# Side-chain changes in a minibinder against a Deinococcus metal regulator

The target is a metal-sensitive transcriptional regulator from Deinococcus, possibly a single domain of it.

Target sequence: MSDDRQPEVDLTTKHLDPDVLKGLQNRLSRVEGHVRGVNKMIESGSPCDLVLVQLSAIKAAIVKVEGILLEDHIDSCVIPAVQAGQGEAAVKSLKKALQKLL

Starting binder: SALRRRRVTREDILELLDGIRRSYERTGDTRPFRVLSKIIQAALAGDESVTVRKFPSGRLILNLPGLDITRAEARAFERANNAEVILR

Structure prediction before any mutation:
């Protein structure tokens, strides 16, 4: 009855490093600008192969964002949750994210 | 390895994650989670050098060249997953 395991229900909202978060937001702002640039290329009649090169670069930039966020989630949420005895729930959440990303 | 090694898949990562969680319950060692984080990042980036060979026994050989992990982390990962890790 004196088991002092308290739920850490709000760990996910507190685990992101502010500098990592800002870096992710900056990367996403660049992706937004890149997408706008490609939209203008299409409007102006740019060759399709040049548009495809740009779309490929946009995709790679998004993949980089995914990797950074997932790494930070593991470091800042999953590992601490495992150390606090809440690992089963945190691992289940990570599995669901991996199924959507891979 | 006469047969082709293959890139690590989502299914491989999910199996490794399960093994790492069970190992943590025995050992308290979180280092294998950090190794898995690097493997996931490489898989997302399409890194073709990060590969696995899986034996019928369930033993794995993982090639993880260029990942930012230490030898000690690699050894912890091996213990968690019935695996051999090649870092070169």
């Amino acid at each position: 009855m004196s088991d002092d395991r308290q739920p850490e229900v709000d760990l996910t909202t507190k685990h992101l490093d502010p500098d990592v978060l800002k870096g992710l937001q900056n990367r996403l702002s660049r992706v937004e600008g890149h997408v706008r640039g490609v939209n203008k290329m299409i409007e102006s009649g740019s060759p399709c192969d040049l548009v495809l090169v740009q779309l490929s670069a946009i995709k790679a930039a998004i993949v980089k964002v995914e990797g950074i966020l997932l790494e930070d989630h593991i470091d800042s949420c999953v590992i601490p949750a495992v150390q606090a005895g809440q690992g089963e729930a945190a691992v289940k959440s990570l599995k669901k994210a991996l199924q959507k990303l891979l | 390895s006469a047969l082709r090694r293959r890139r690590v898949t989502r299914e491989d990562i999910l199996e490794l994650l399960d093994g790492i969680r069970r190992s943590y319950e025995r050992t308290g060692d979180t280092r294998p989670f950090r190794v898995l984080s690097k493997i996931i990042q490489a898989a997302l980036a399409g890194d073709e050098s990060v590969t696995v060979r899986k034996f019928p026994s369930g033993r794995l050989i993982l090639n993880l060249p260029g990942l930012d992990i230490t030898r000690a982390e690699a050894r912890a990962f091996e213990r968690a997953n019935n695996a051999e890790v090649i870092l070169r």

Every structure and outcome here comes from computational prediction rather than laboratory measurement.

1. Swap in Leu44Asn and the binder is predicted to be far weaker than the starting design, which remains the baseline. Leu44, in the binder's second helix, packs against target Glu66, Leu101 and Leu102. Asparagine keeps only Leu102 and adds Val63, while binder Arg10 loses a hydrogen bond to the target backbone. A polar amide probably sits poorly among these nonpolar side chains.

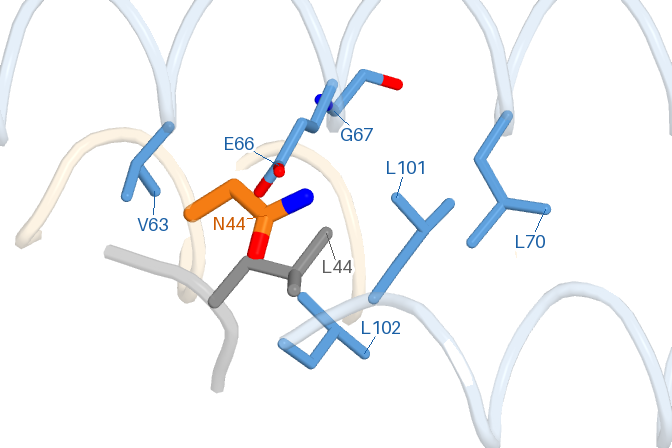
Leu44Asn near target Val63, Glu66, Leu101 and Leu102, with the old side chain gray, the new one orange and the target's residues blue. The close-ups each come from a single predicted structure, whose polar contacts are dashed; the text goes by what most predictions agree on, which may be fewer bonds.

2. Leu17Tyr+Arg34Tyr is predicted to make the binder stick much less tightly. In the baseline, Leu17 on the first helix rests against target Val91, Leu94 and Lys95, and Arg34 on the second forms a salt bridge with target Asp75. The mutant cannot be placed reliably on the target. Crowding at 17 and loss of charge at 34 are both possible causes.

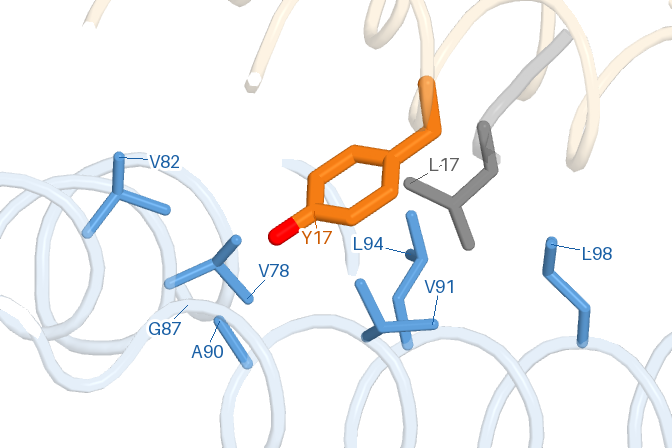
Leu17Tyr with target Val91, Leu94 and Leu98.

3. With Arg34Lys, the predicted grip is about the same, and the baseline stands. The shorter lysine keeps the charge but not the bridge to target Asp75 or the packing on Ile79. Binder Ser37 also leaves target Ile74. These contacts appear dispensable here.

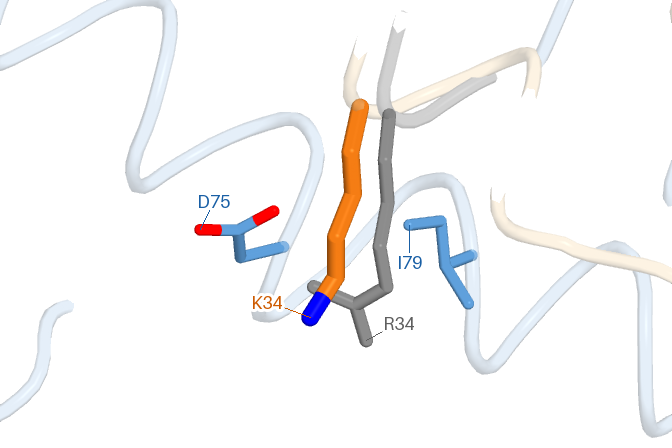
Arg34Lys with target Asp75 and Ile79.

4. Introduce Ala45Gly and the computed result is a far weaker binder. Ala45 only grazes target Val63, yet the mutant has no dependable binding position. So light a contact hardly explains this. Glycine favors helices much less than alanine does and may loosen the second helix.

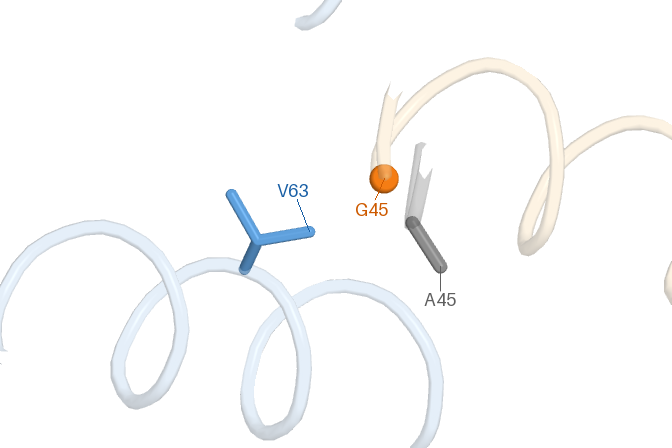
Ala45Gly with target Val63.

5. Leu14Ile+Thr30Val makes the binder stick more tightly in the prediction, and both changes enter the baseline. On the first helix, Ile14 keeps leucine's contact with target Lys95 but drops Leu98. On the second, Val30 keeps target Ile79 but drops Gln83. These losses do not explain the gain. Replacing threonine's hydroxyl with a methyl may suit the nonpolar Ile79, but neither change is tested alone.

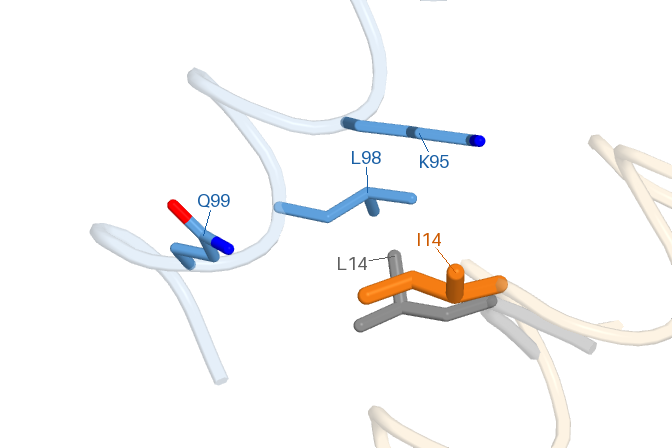
Leu14Ile with target Lys95, Leu98 and Gln99.

6. With Asp18Asn+Tyr24Leu, both in the first helix, the modelled grip is about unchanged, and neither is adopted. The salt bridge from Asp18 to target Lys95 becomes a hydrogen bond. Leu24 preserves tyrosine's packing on target Val82 and Gln83 and adds Ile79. Either both changes are tolerated or their effects cancel.

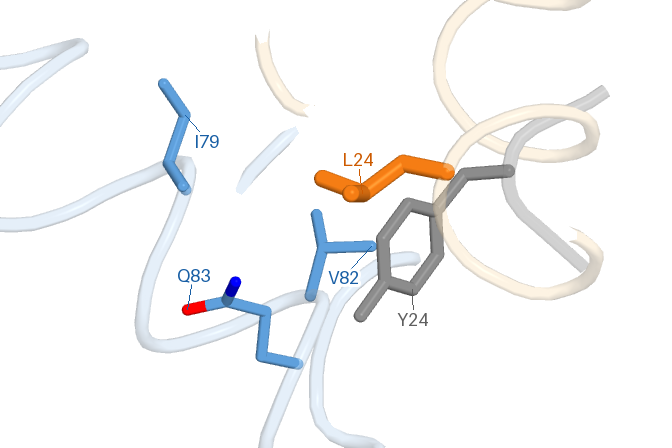
Tyr24Leu with target Ile79, Val82 and Gln83.

7. Swap in Leu17Ile+Ile40Val and the binder is expected to end up weaker. Ile17 retains target Val91 and Leu94 and adds Lys95. The smaller Val40, in the second helix, keeps target Leu70 but trades Leu98 for Ile74. Binder Arg10 loses its contact with target Gln99 and its hydrogen bond to the Leu102 backbone, and the Arg34 salt bridge breaks. The pair may shift how the helices sit on the target.

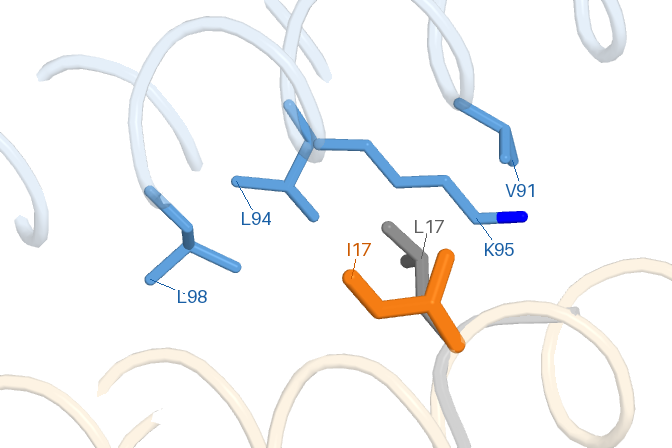
Leu17Ile with target Val91, Leu94, Lys95 and Leu98.

8. Put simply, Phe33Ile is predicted to make the binder stick far less tightly. From the second helix, the phenyl ring covers target Val78, Ile79 and Val82, whereas isoleucine misses Val78. Binder Arg21, Lys38 and Gln41 also lose contacts, including the salt bridge from Lys38 to target Glu71. A short, branched side chain apparently cannot fill the ring's place.

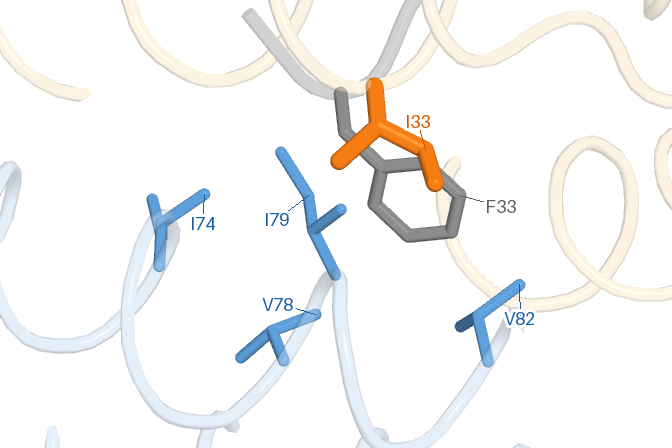
Phe33Ile with target Ile74, Val78, Ile79 and Val82.

9. With Asp18Gly+Lys38Asn, the binder is computed to grip worse. The salt bridges to target Lys95 and Glu71, respectively, disappear, and neither new residue holds a lasting contact. Binder Gln41 also loses its hydrogen bond to Glu71. The lost polar pairings and a flexible glycine within a helix could each contribute.

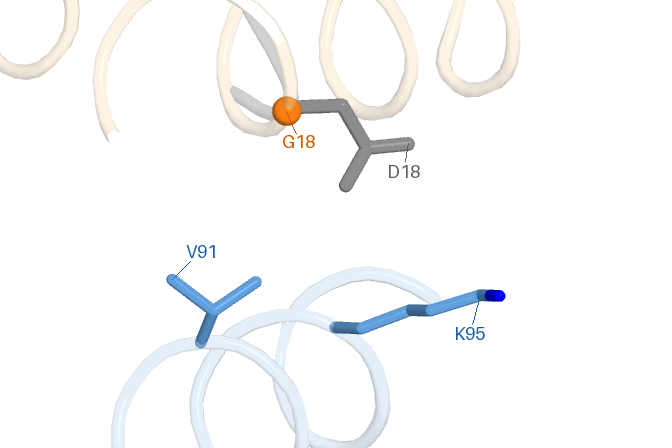
Asp18Gly with target Val91 and Lys95.

10. Introduce Gln41Ile+Ala43Phe, both in the second helix, and the prediction is a weaker binder. Ile41 still lies against target Gly67 and Glu71 but cannot supply glutamine's hydrogen bond to the latter. Phe43 finds no partner beyond target Leu102, which alanine already touches, and binder Arg10 loses its bond to that residue's backbone. The added nonpolar surface seems not to repay these losses.

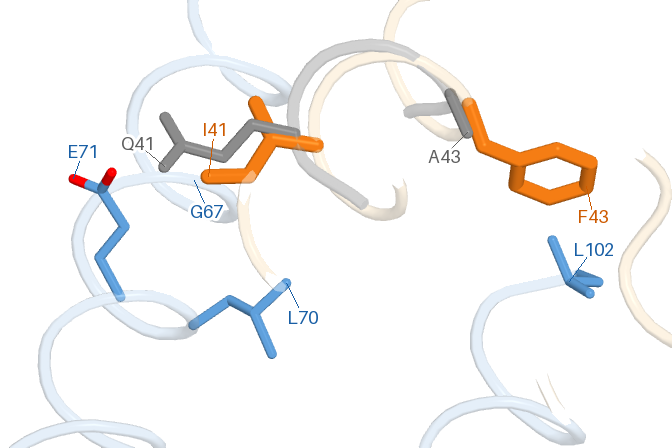
Gln41Ile+Ala43Phe with target Gly67, Leu70, Glu71 and Leu102.

11. Leu44Val is predicted to make the binder stick much less tightly. Valine keeps target Leu102 and picks up Val63 and Gly67, but gives up Glu66 and Leu101, the same partners that asparagine loses. Since valine is nonpolar, polarity alone cannot account for both results. Leucine's reach and shape probably matter.

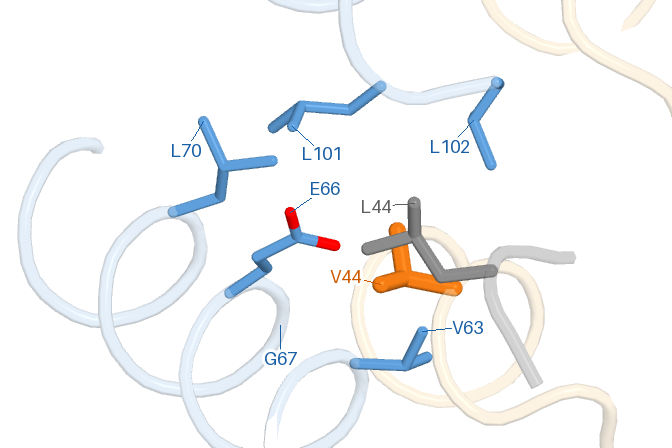
Leu44Val with target Val63, Glu66, Gly67, Leu101 and Leu102.

12. With Arg10Lys+Ser37His, the modelled grip is far worse. Arg10, in the first helix, packs along target Leu98, Gln99 and Leu102 and hydrogen-bonds to the backbone of the last two. Ser37, in the second, just brushes target Glu71 and Ile74. No credible complex emerges for the mutant. Lysine may fail to reproduce arginine's bonds, histidine may be too bulky, or both.

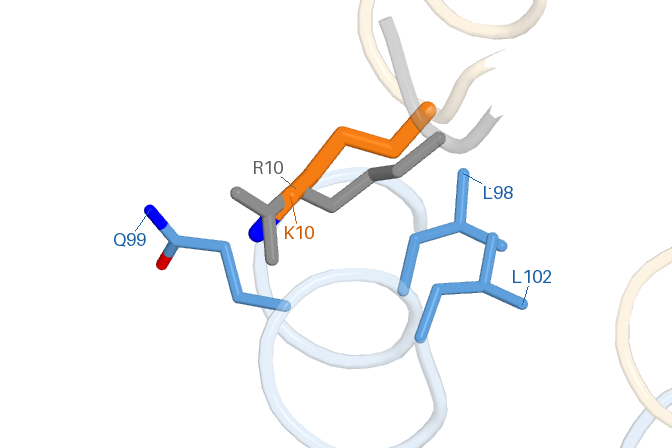
Arg10Lys with target Leu98, Gln99 and Leu102.

13. Swap in Phe33Trp and the binder is predicted to be weaker, though less drastically than with isoleucine. The larger ring keeps target Val78 and Ile79 but exchanges Val82 for Ile74. New contacts from binder Leu17, Arg21 and Tyr24 do not make up the difference. With a smaller and a larger residue both falling short, the site appears matched to phenylalanine.

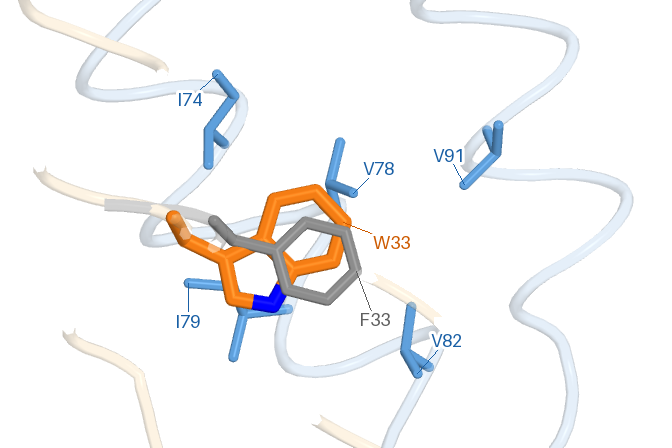
Phe33Trp with target Ile74, Val78, Ile79 and Val82.

14. Arg34Lys+Ser37Thr is computed to make the binder stick more tightly, and the pair joins the baseline. This time Lys34 maintains the bridge to target Asp75. Threonine's extra methyl turns serine's glancing touch into packing on target Glu71 and Ile74. Binder Gln41 gains a hydrogen bond to the backbone of target Gly67, while Lys38 loses its salt bridge. Arg34Lys alone is neutral on the earlier baseline, which points toward Thr37, although the two may cooperate.

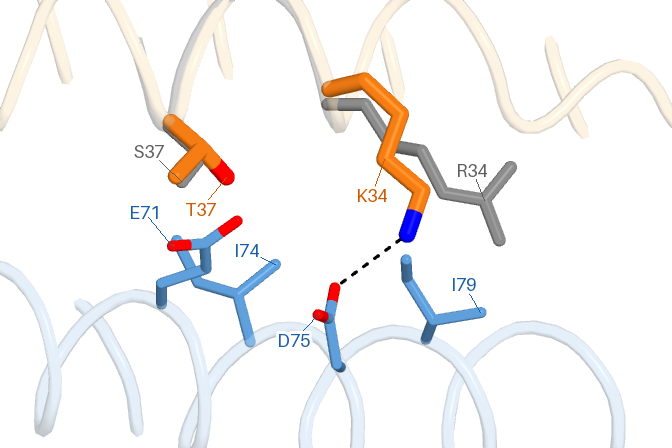
Arg34Lys+Ser37Thr with target Glu71, Ile74, Asp75 and Ile79.

15. With Ile14Asp, the predicted grip is better, and this mutant becomes the baseline. Aspartate packs against target Lys95 just as isoleucine does, so the contacts leave the gain unexplained. A negative charge near the lysine may help, although no salt bridge from Asp14 is seen.

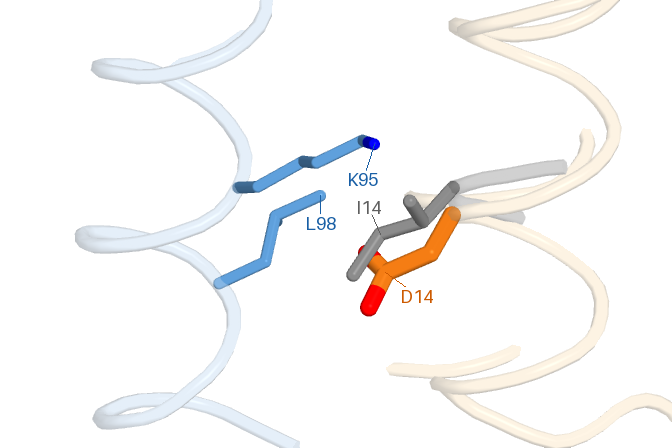
Ile14Asp with target Lys95 and Leu98.

16. Introduce Arg21Met+Tyr24Leu and the binder is expected to perform much like the baseline, which is retained. Met21, in the first helix, keeps arginine's packing on target Gly87, Glu88 and Val91 and adds Val82. Leu24 again adds target Ile79, while binder Leu17 slips off Val91. The extra nonpolar contacts bring no evident benefit.

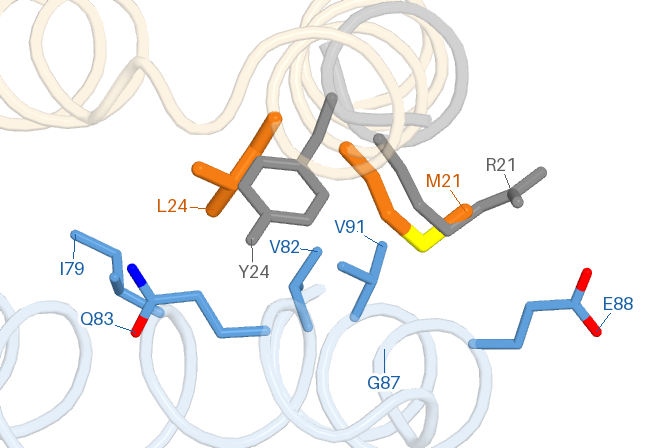
Arg21Met+Tyr24Leu with target Ile79, Val82, Gln83, Gly87, Glu88 and Val91.

17. Arg21Met+Ser49Ala leaves the binder sticking about as before in the prediction, and neither change is kept. Methionine again reaches target Val82, this time losing Glu88. Binder position 49 lies in a loop and does not steadily engage the target as either residue. Both Met21 mutants suggest that arginine serves here through its long chain more than its charge.

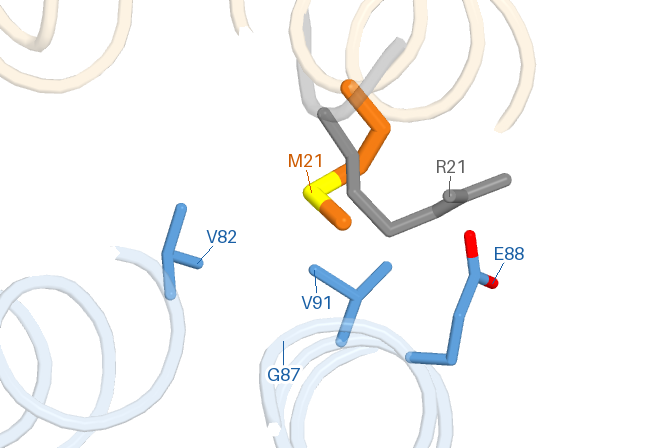
Arg21Met with target Val82, Gly87, Glu88 and Val91.

The best design overall is mutant 15, which differs from the start by Leu14Asp+Thr30Val+Arg34Lys+Ser37Thr. It is predicted to bind far better than the starting design, through a confidently modelled interface.

Final binder: SALRRRRVTREDIDELLDGIRRSYERTGDVRPFKVLTKIIQAALAGDESVTVRKFPSGRLILNLPGLDITRAEARAFERANNAEVILR

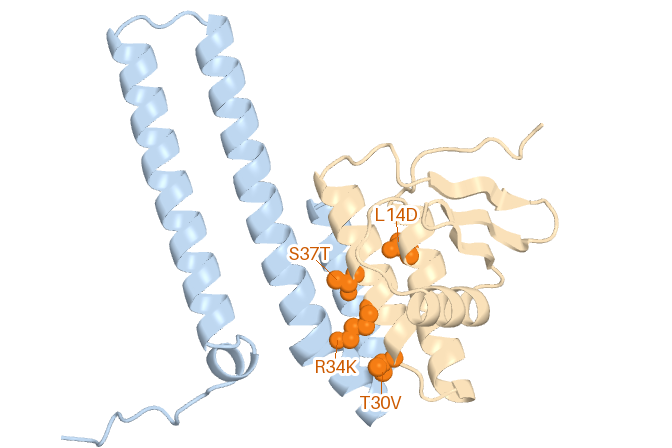
The whole final complex, with the target pale blue, the binder pale orange and the side chains that differ from the start as orange spheres.

The predictions favor two intact binder helices carrying closely fitted nonpolar side chains. The clearest preferences are phenylalanine at 33, against target Ile79 and Val82, and leucine at 44, against target Leu101 and Leu102. Alanine at 45 is strongly preferred to glycine. Evidence from paired changes supports keeping Leu17 against target Val91 and Leu94, and Ile40 against Leu70 and Leu98. It also favors small, branched residues at 30 and 37, with valine by target Ile79 and threonine by Ile74.

Around this core, the predictions favor aspartate at binder position 14, beside target Lys95. Less certainly, they favor a polar partner for that lysine at 18, arginine at 10 by the end of the target chain, arginine or lysine at 34 facing target Asp75, and glutamine at 41 bonding to target Gly67 and Glu71. Binder positions 21 and 24 appear tolerant. The changes to avoid are resizing Phe33, shortening Leu44 and putting glycine in the helices, and bulky rings at 17, 34, 37 and 43 appear only in mutants predicted to bind worse.